The target was a transcriptional regulator from Micrococcales, or possibly one domain of it, with the sequence: MSAELDPVIHSPVRLRLLGLLTSVDSLEFGLARDELGVSDSTLSQASAALEQAGYVKPTKRRVGRSTRAWLAITDDGLLALRAYVAAIHEITGL

The starting binder was an antibody Fv: VH: EVQLQQSGTVLARPGASVKMSCEASGYSFILFLIHWLKKRPGQGLEWIGTIDPMNGKTSYNQRFKGKAKLTAVTSTSTAYMELSSLTNEDSAVYYCTRSRFVIYGSGRLEYWGQGTTLTVSS VL: DIQMTQTTSSLSASLGDRVTISCRASQDISNRLTWYQQKPDGTVKLLIYYADRLRSGVPSRFSGSGSGTDYSLTISNLEQEDVANYFCQQDYSLPLTFGGGTKLEIK

Backbone model:
Amino acid sequence: MSAELDPVIHSPVRLRLLGLLTSVDSLEFGLARDELGVSDSTLSQASAALEQAGYVKPTKRRVGRSTRAWLAITDDGLLALRAYVAAIHEITGL
Amino acid sequence: EVQLQQSGTVLARPGASVKMSCEASGYSFILFLIHWLKKRPGQGLEWIGTIDPMNGKTSYNQRFKGKAKLTAVTSTSTAYMELSSLTNEDSAVYYCTRSRFVIYGSGRLEYWGQGTTLTVSS
Amino acid sequence: DIQMTQTTSSLSASLGDRVTISCRASQDISNRLTWYQQKPDGTVKLLIYYADRLRSGVPSRFSGSGSGTDYSLTISNLEQEDVANYFCQQDYSLPLTFGGGTKLEIK
């Protein structure tokens, strides 16, 4: 009966990134960085951890002559985040 | 491809009940929210309510509590809305829509069904 | 409930024009504003979310702007296929609420 928090999600930056990505099909890396108020390296580390867990996938898109990175939450990421929120409710009683 | 296929036009008498359907395909049904909307001629859209197919939990616009009942059947990927005690005011086009699950109780309506027309007449 | 107001109910413009459609919320909605296009055949497409973010697959001639209570949809280089009803929606709080729409016609 003890609730467990997914350690990949239980991080301020990774949780905030997943939450941001639930509301969009995908989000350009620079926009995500700016919205979260973090450095490139911090966002890159957070997105890499989530990608390794299968919760986020990066894609490349052409914008004019350049290629830019975009981030999207996966179905597994959505399911894991739903489970994380449920665990928070169980722990807090809310 | 994501699709929401709604049931056909309904003609009903005052006081009756109607149940309309919204069959989802092309995605994992339990991972997204289904919203129901009402559109009357000359009026804006009204949000009726939302169902989470994963657990069956619902949220209703206060104006539709007791009027609308939302259910979902995961084995057929189909959401339902039942309208009871019909009056002329219930004559409208009804849409089902899909949104992403969001932690902060709001969503954007990314995919729409084609609408179901309900006519209530004496 | 948060009231969403589009004061212009219809708009007529020429091909190639730039048009702006306004939407006002009865309170600050923190950019939780979505724009939809409903074509004459009844199909609805989400164009812009979070006030200014273009949905994938939507032409770049569409753009959104605004903050707080005042928001706008801009269509640049107007094309015949842009004949539609355009309406805004807030998802800041429940109930979800919608603007009354602005019908765009090409003259």

Binder residues carry the prefix H: (heavy chain) or L: (light chain), target residues carry none, and numbering is sequential along each chain. No binding measurements were used here; every structure and outcome is a prediction.

The site centred on two neighbouring surfaces. One ran from a helix end (Leu21 to Ser23) through a loop (Val24 to Glu28) to Leu31 and Glu35, and met CDR-H3 and the light chain. The other was a helical face bearing Asp75, Leu78, Leu79, Leu81, Arg82 and Val85, which met all three heavy-chain CDRs. Each step was made on, and compared with, the best design so far, termed the current lead.

## Step 1: H:D52G

According to the model, H:D52G likely diminished binding. In the starting design, H:Asp52 of CDR-H2 formed a salt bridge with Arg82. Glycine has no side chain to pair with that charge, and the variant could not be placed reliably on the target. It was discarded.

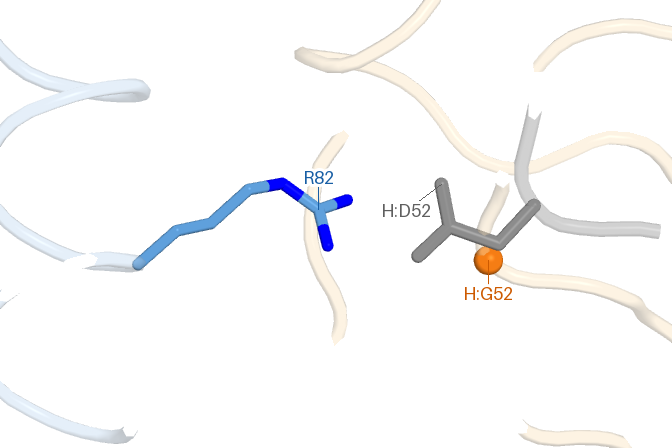
H:D52G beside Arg82, with the old side chain in gray, the new residue in orange and the target in blue, as in all close-ups. Dashes in these pictures mark polar contacts in a single prediction; the text counts only contacts that most of the models share.

## Step 2: H:F101I

H:F101I made predicted binding weaker and was rejected. H:Phe101 of CDR-H3 had rested against Arg82, whereas the isoleucine variant had no well-defined binding mode. A flat aromatic ring can lie along an arginine side chain, which a smaller, branched residue probably did less well.

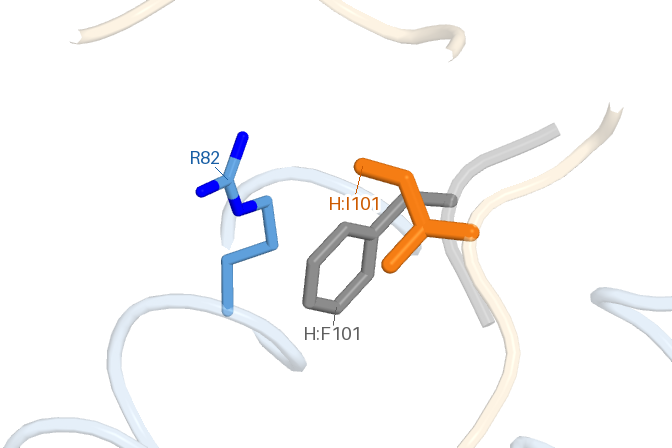
H:F101I beside Arg82.

## Step 3: H:R108I

With H:R108I, modelled binding deteriorated, and the starting design remained the current lead. H:Arg108 of CDR-H3 had donated a hydrogen bond to the backbone of Ser23. An isoleucine side chain cannot do so, and its branching may also have strained the loop, although the resulting complex was too uncertain to tell.

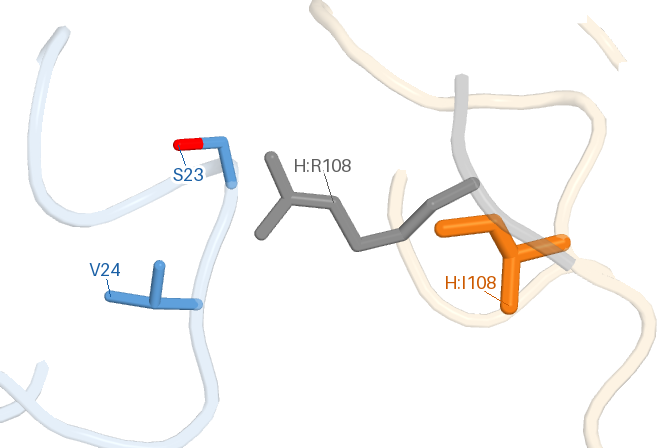
H:R108I with Ser23 and Val24.

## Step 4: H:D52Y

When H:D52Y was introduced, binding was predicted to weaken. The salt bridge to Arg82 was no longer possible, and no dependable arrangement emerged. Aromatic bulk apparently could not stand in for the negative charge, so aspartate stayed.

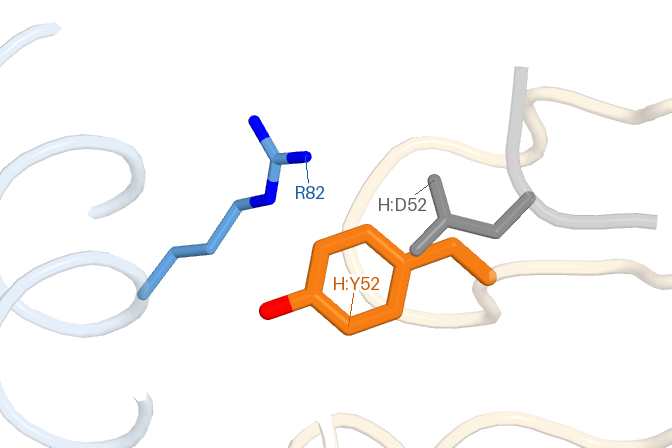
H:D52Y beside Arg82.

## Step 5: H:F32Y

The model indicated that H:F32Y likely enhanced binding. This CDR-H1 residue lay against Leu78 both before and after, so its contacts did not explain the gain. Tyrosine preserved the ring that covered the leucine while adding a hydroxyl, for which no target partner was seen in this model. The variant became the current lead.

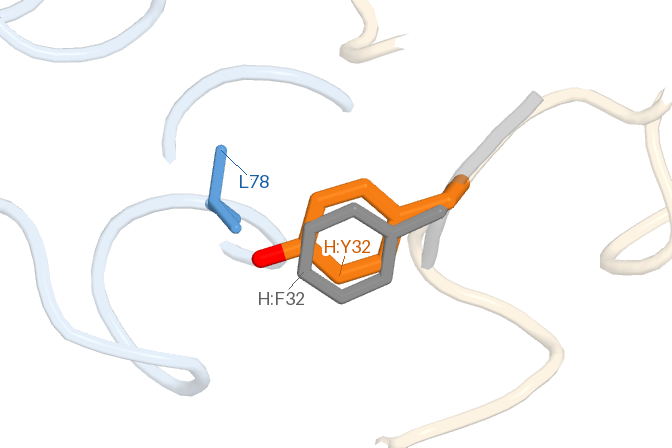
H:F32Y beside Leu78.

## Step 6: H:I103F

H:I103F made little difference to predicted binding. In the current lead, H:Ile103 of CDR-H3 touched Leu81, and the larger phenylalanine reached Arg82 and Val85 as well. Meanwhile, H:Arg100 lost a hydrogen bond to the Thr22 backbone, which may have offset the wider packing. The substitution was not kept.

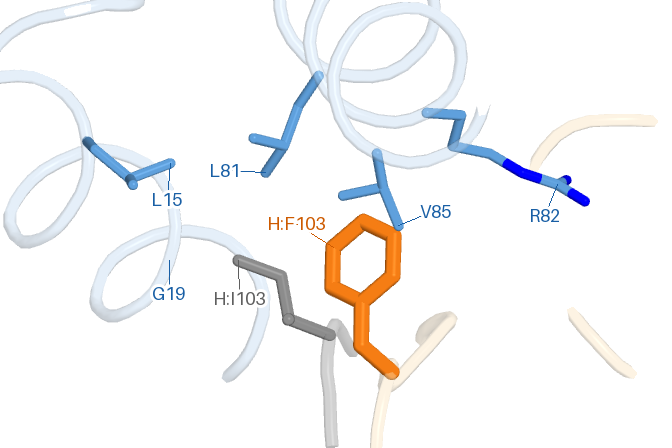
H:I103F among Leu15, Gly19, Leu81, Arg82 and Val85.

## Step 7: H:D52Q

With H:D52Q, computed binding deteriorated sharply relative to the current lead, and the variant was dropped. Glutamine can form hydrogen bonds, but it is longer than aspartate and neutral, and it yielded no trustworthy complex. Taken with glycine and tyrosine, this suggested that Arg82 needed a charged partner here and that polarity alone was insufficient.

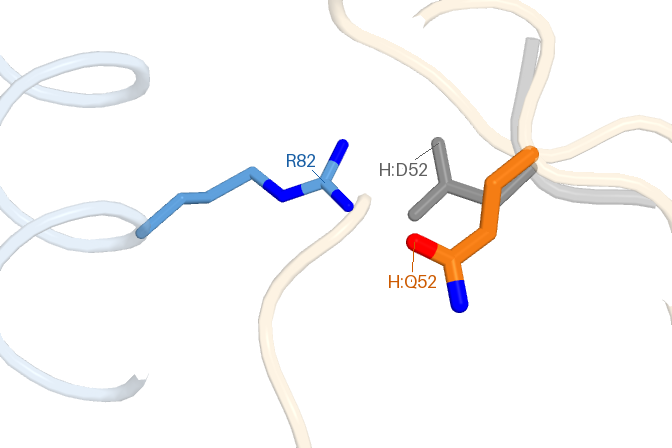
H:D52Q beside Arg82, with the variant superimposed on the earlier design's pose.

## Step 8: H:I103L

On introducing H:I103L, binding was expected to stay about the same. Leucine gave up the isoleucine's contact with Leu81 and only grazed Val85, while H:Arg108 gained packing against Ser23. The exact shape of this hydrophobic side chain seemed to matter little, and isoleucine was retained.

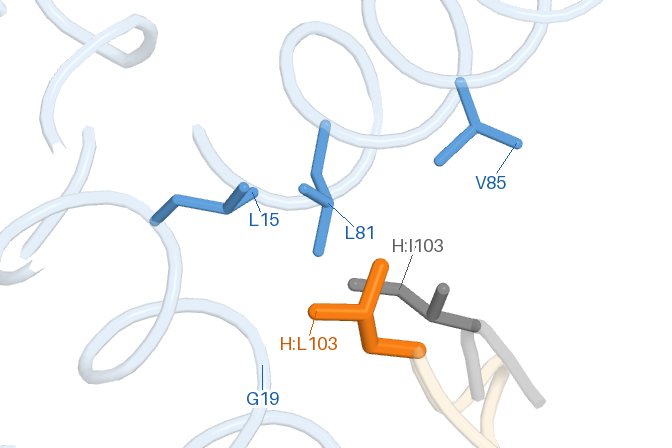
H:I103L among Leu15, Gly19, Leu81 and Val85.

## Step 9: H:M54E

By the model's account, H:M54E likely diminished binding. H:Met54 of CDR-H2 had lain across Leu79 and Arg82, and the variant's position on the target was uncertain. Although glutamate could in principle pair with the arginine, placing a charge against leucine probably cost more than it returned. Methionine was kept.

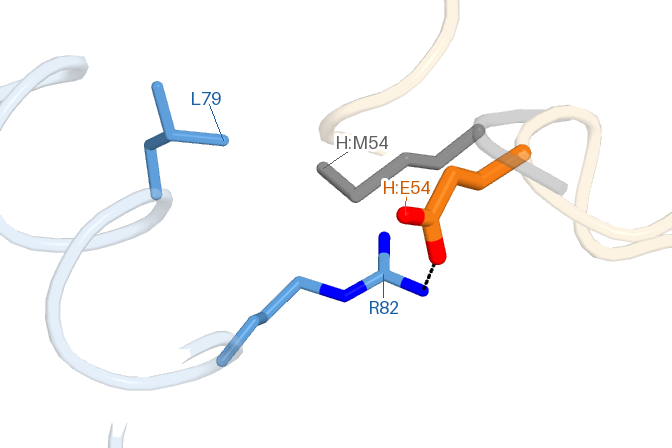
H:M54E with Leu79 and Arg82.

## Step 10: H:R100K/R108S/E110Y

Together, H:R100K/R108S/E110Y made predicted binding much stronger, and this CDR-H3 variant became the current lead. H:Arg100 had formed a salt bridge with Asp25, hydrogen-bonded to the backbone of Thr22 and Val24, and leaned on Ser23 and Val24. Lysine instead bonded to the backbone of Leu21, Val24 and Asp25 and lay against Thr22, Ile73 and Leu78. Its compact ammonium group is well suited to the carbonyl oxygens left exposed where a helix ends.

H:Ser108 bonded to the Ser23 backbone through its own main chain, replacing the arginine's hydrogen bond. H:Glu110 had held a negative charge close to Asp25, whereas tyrosine removed that repulsion, covered Val24 and Asp25, and bonded to the Asp25 backbone.

Elsewhere, H:Tyr32 replaced H:Ser28 as the hydrogen-bond partner of Asp75, H:Tyr111 bonded to Asp25, and L:Tyr50 met Val24. A closer fit to the target's loop plausibly underlay the gain, but no single substitution could be credited.

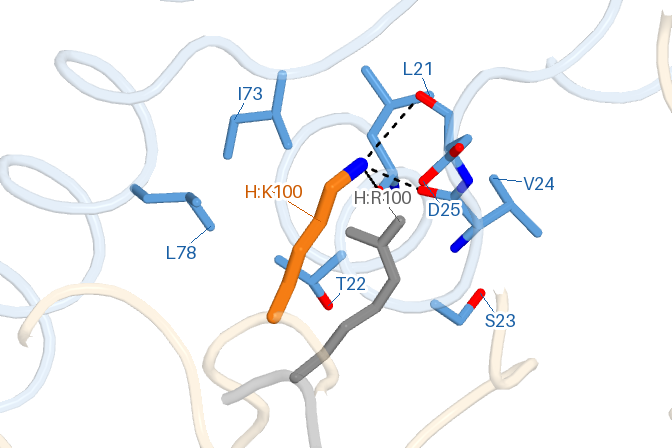
H:R100K with Leu21 to Asp25, Ile73 and Leu78.

## Step 11: H:I103L

With H:I103L, now made in the remodelled CDR-H3, predicted binding held roughly steady. Isoleucine touched Val85 in this background, and leucine touched both Leu81 and Val85. L:Tyr50 also exchanged its contact with Val24 for a hydrogen bond to Glu35. The position again appeared tolerant, and the current lead was unchanged.

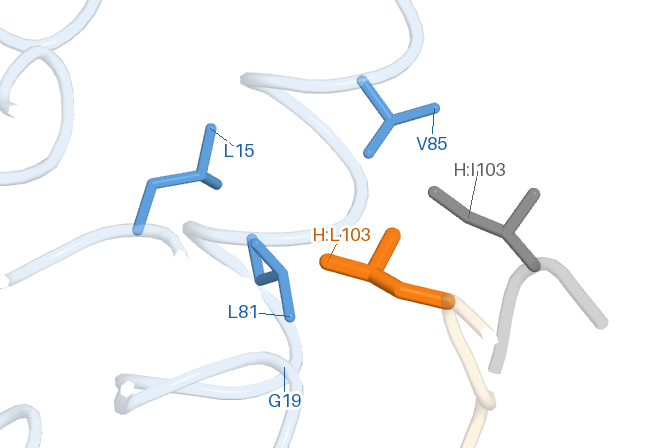
H:I103L with Leu15, Gly19, Leu81 and Val85.

## Step 12: L:R53Y

Introducing L:R53Y weakened modelled binding, and it was not adopted. L:Arg53 of CDR-L2 had combined a salt bridge to Glu28 with packing against Leu31, and tyrosine preserved only the packing. H:Lys100 also lost its bonds to the Leu21 and Asp25 backbone. New salt bridges from H:Lys100 and L:Arg55 to Asp25, and contact between L:Tyr49 and Leu27, apparently did not compensate.

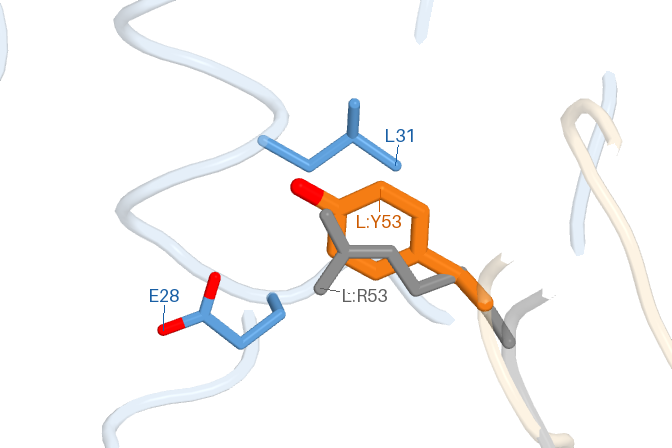
L:R53Y with Glu28 and Leu31.

## Step 13: H:S108G

The model suggested that H:S108G greatly diminished binding, so serine stayed. The main-chain hydrogen bond to Ser23 survived, but H:Lys100 lost its bond to the Leu21 backbone and H:Tyr111 its bond to Asp25. The light chain gained contacts, from L:Tyr49 to Leu27, L:Arg55 to Asp25 and L:Ser56 to Arg61. Position 108 may help to set the shape of CDR-H3, which flexible glycine and branched isoleucine could each have disturbed.

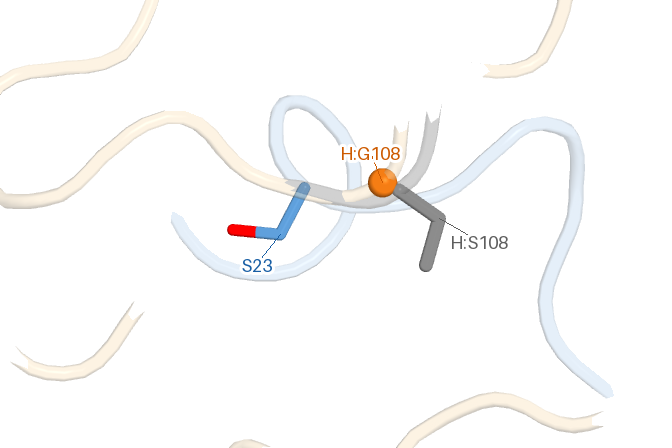
H:S108G beside Ser23.

## Step 14: H:L31E

H:L31E made computed binding weaker and was set aside. H:Leu31 of CDR-H1 had nestled against Asp75 and Leu79. Glutamate lost that packing and brought a like charge near Asp75, a probable source of repulsion. H:Lys100 also traded its bonds to the Leu21 and Asp25 backbone for a salt bridge to Asp25, H:Tyr111 lost its bond to Asp25, and L:Tyr49 gained one to the Ser26 backbone.

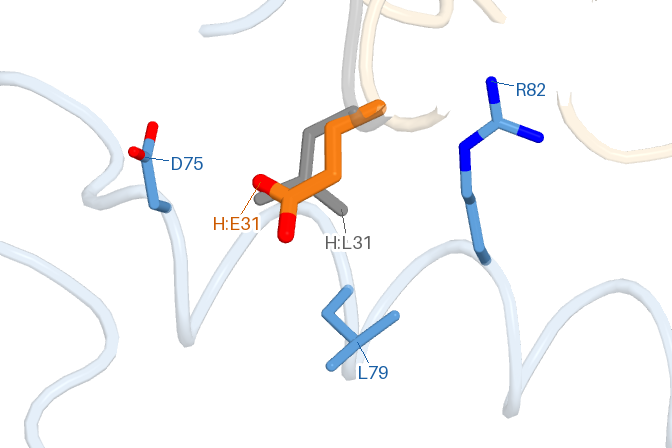
H:L31E with Asp75, Leu79 and Arg82.

## Step 15: H:V102H

With H:V102H, predicted binding stayed close to that of the current lead. H:Val102 of CDR-H3 had only brushed Thr22, whereas histidine settled against Thr22 and Ser23. The cost of partly burying a polar ring may have cancelled the added contact. Valine was retained.

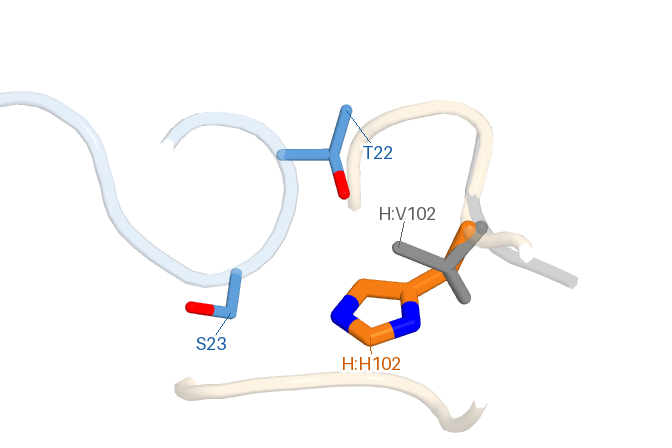
H:V102H with Thr22 and Ser23.

## Step 16: L:D91I

When L:D91I was introduced, binding was predicted to improve, and the substitution was kept. Both aspartate and isoleucine at this CDR-L3 position made only marginal contact with Ser23, so direct packing offered no explanation. Elsewhere, L:Arg32 gained a salt bridge to Glu35 and L:Tyr49 a hydrogen bond to Trp70. Removing a negative charge may have helped the light chain settle against this acidic part of the target.

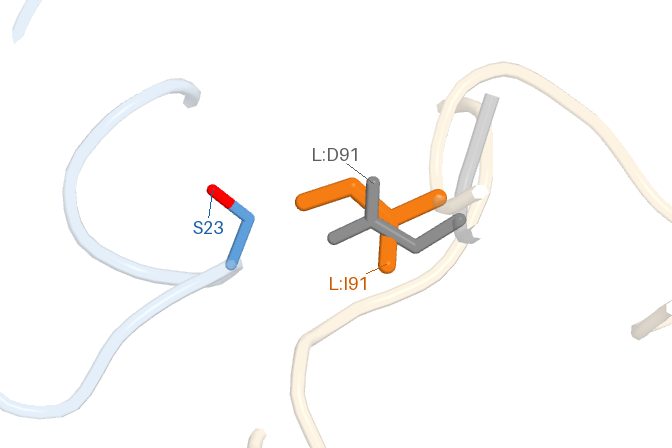
L:D91I beside Ser23.

## The resulting design

The best design combined H:F32Y/R100K/R108S/E110Y with L:D91I. Its interface was modelled with confidence, and it was predicted to bind far better than the starting Fv.

Its sequence was: VH: EVQLQQSGTVLARPGASVKMSCEASGYSFILYLIHWLKKRPGQGLEWIGTIDPMNGKTSYNQRFKGKAKLTAVTSTSTAYMELSSLTNEDSAVYYCTRSKFVIYGSGSLYYWGQGTTLTVSS VL: DIQMTQTTSSLSASLGDRVTISCRASQDISNRLTWYQQKPDGTVKLLIYYADRLRSGVPSRFSGSGSGTDYSLTISNLEQEDVANYFCQQIYSLPLTFGGGTKLEIK

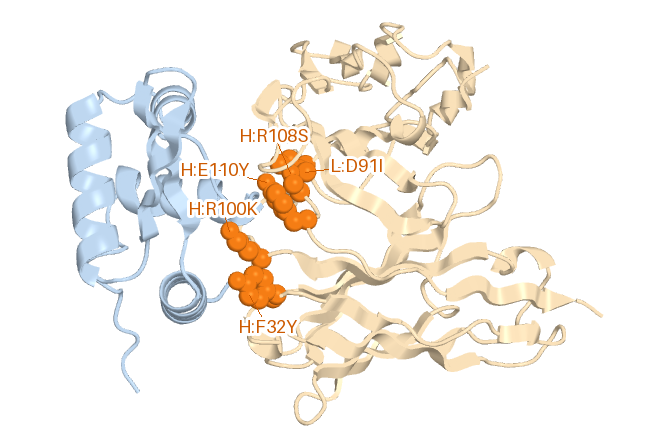
The final complex, with the target in pale blue, the binder in pale orange and side chains that differ from the start as orange spheres.

On the target's helical face, the predictions favoured surrounding Arg82 with a carboxylate at H:52, an aromatic ring at H:101 and a nonpolar side chain at H:54. Leucine suited H:31, over Leu79, and tyrosine suited H:32, where it could both cover Leu78 and bond to Asp75. H:103 accepted each hydrophobic residue tried, but extra contact there or at H:102 brought no clear benefit.

Along Leu21 to Asp25, the predictions favoured hydrogen bonds to the target's backbone, supplied jointly by lysine at H:100, serine at H:108 and tyrosine at H:110. In the light chain, the preferred design had arginines at L:53 and L:32 facing Glu28 and Glu35, and isoleucine rather than aspartate at L:91. The models argued against glutamate at H:31 or H:54, glycine or isoleucine at H:108, and giving up the ring of H:Phe101 or the salt bridges of H:Asp52 and L:Arg53.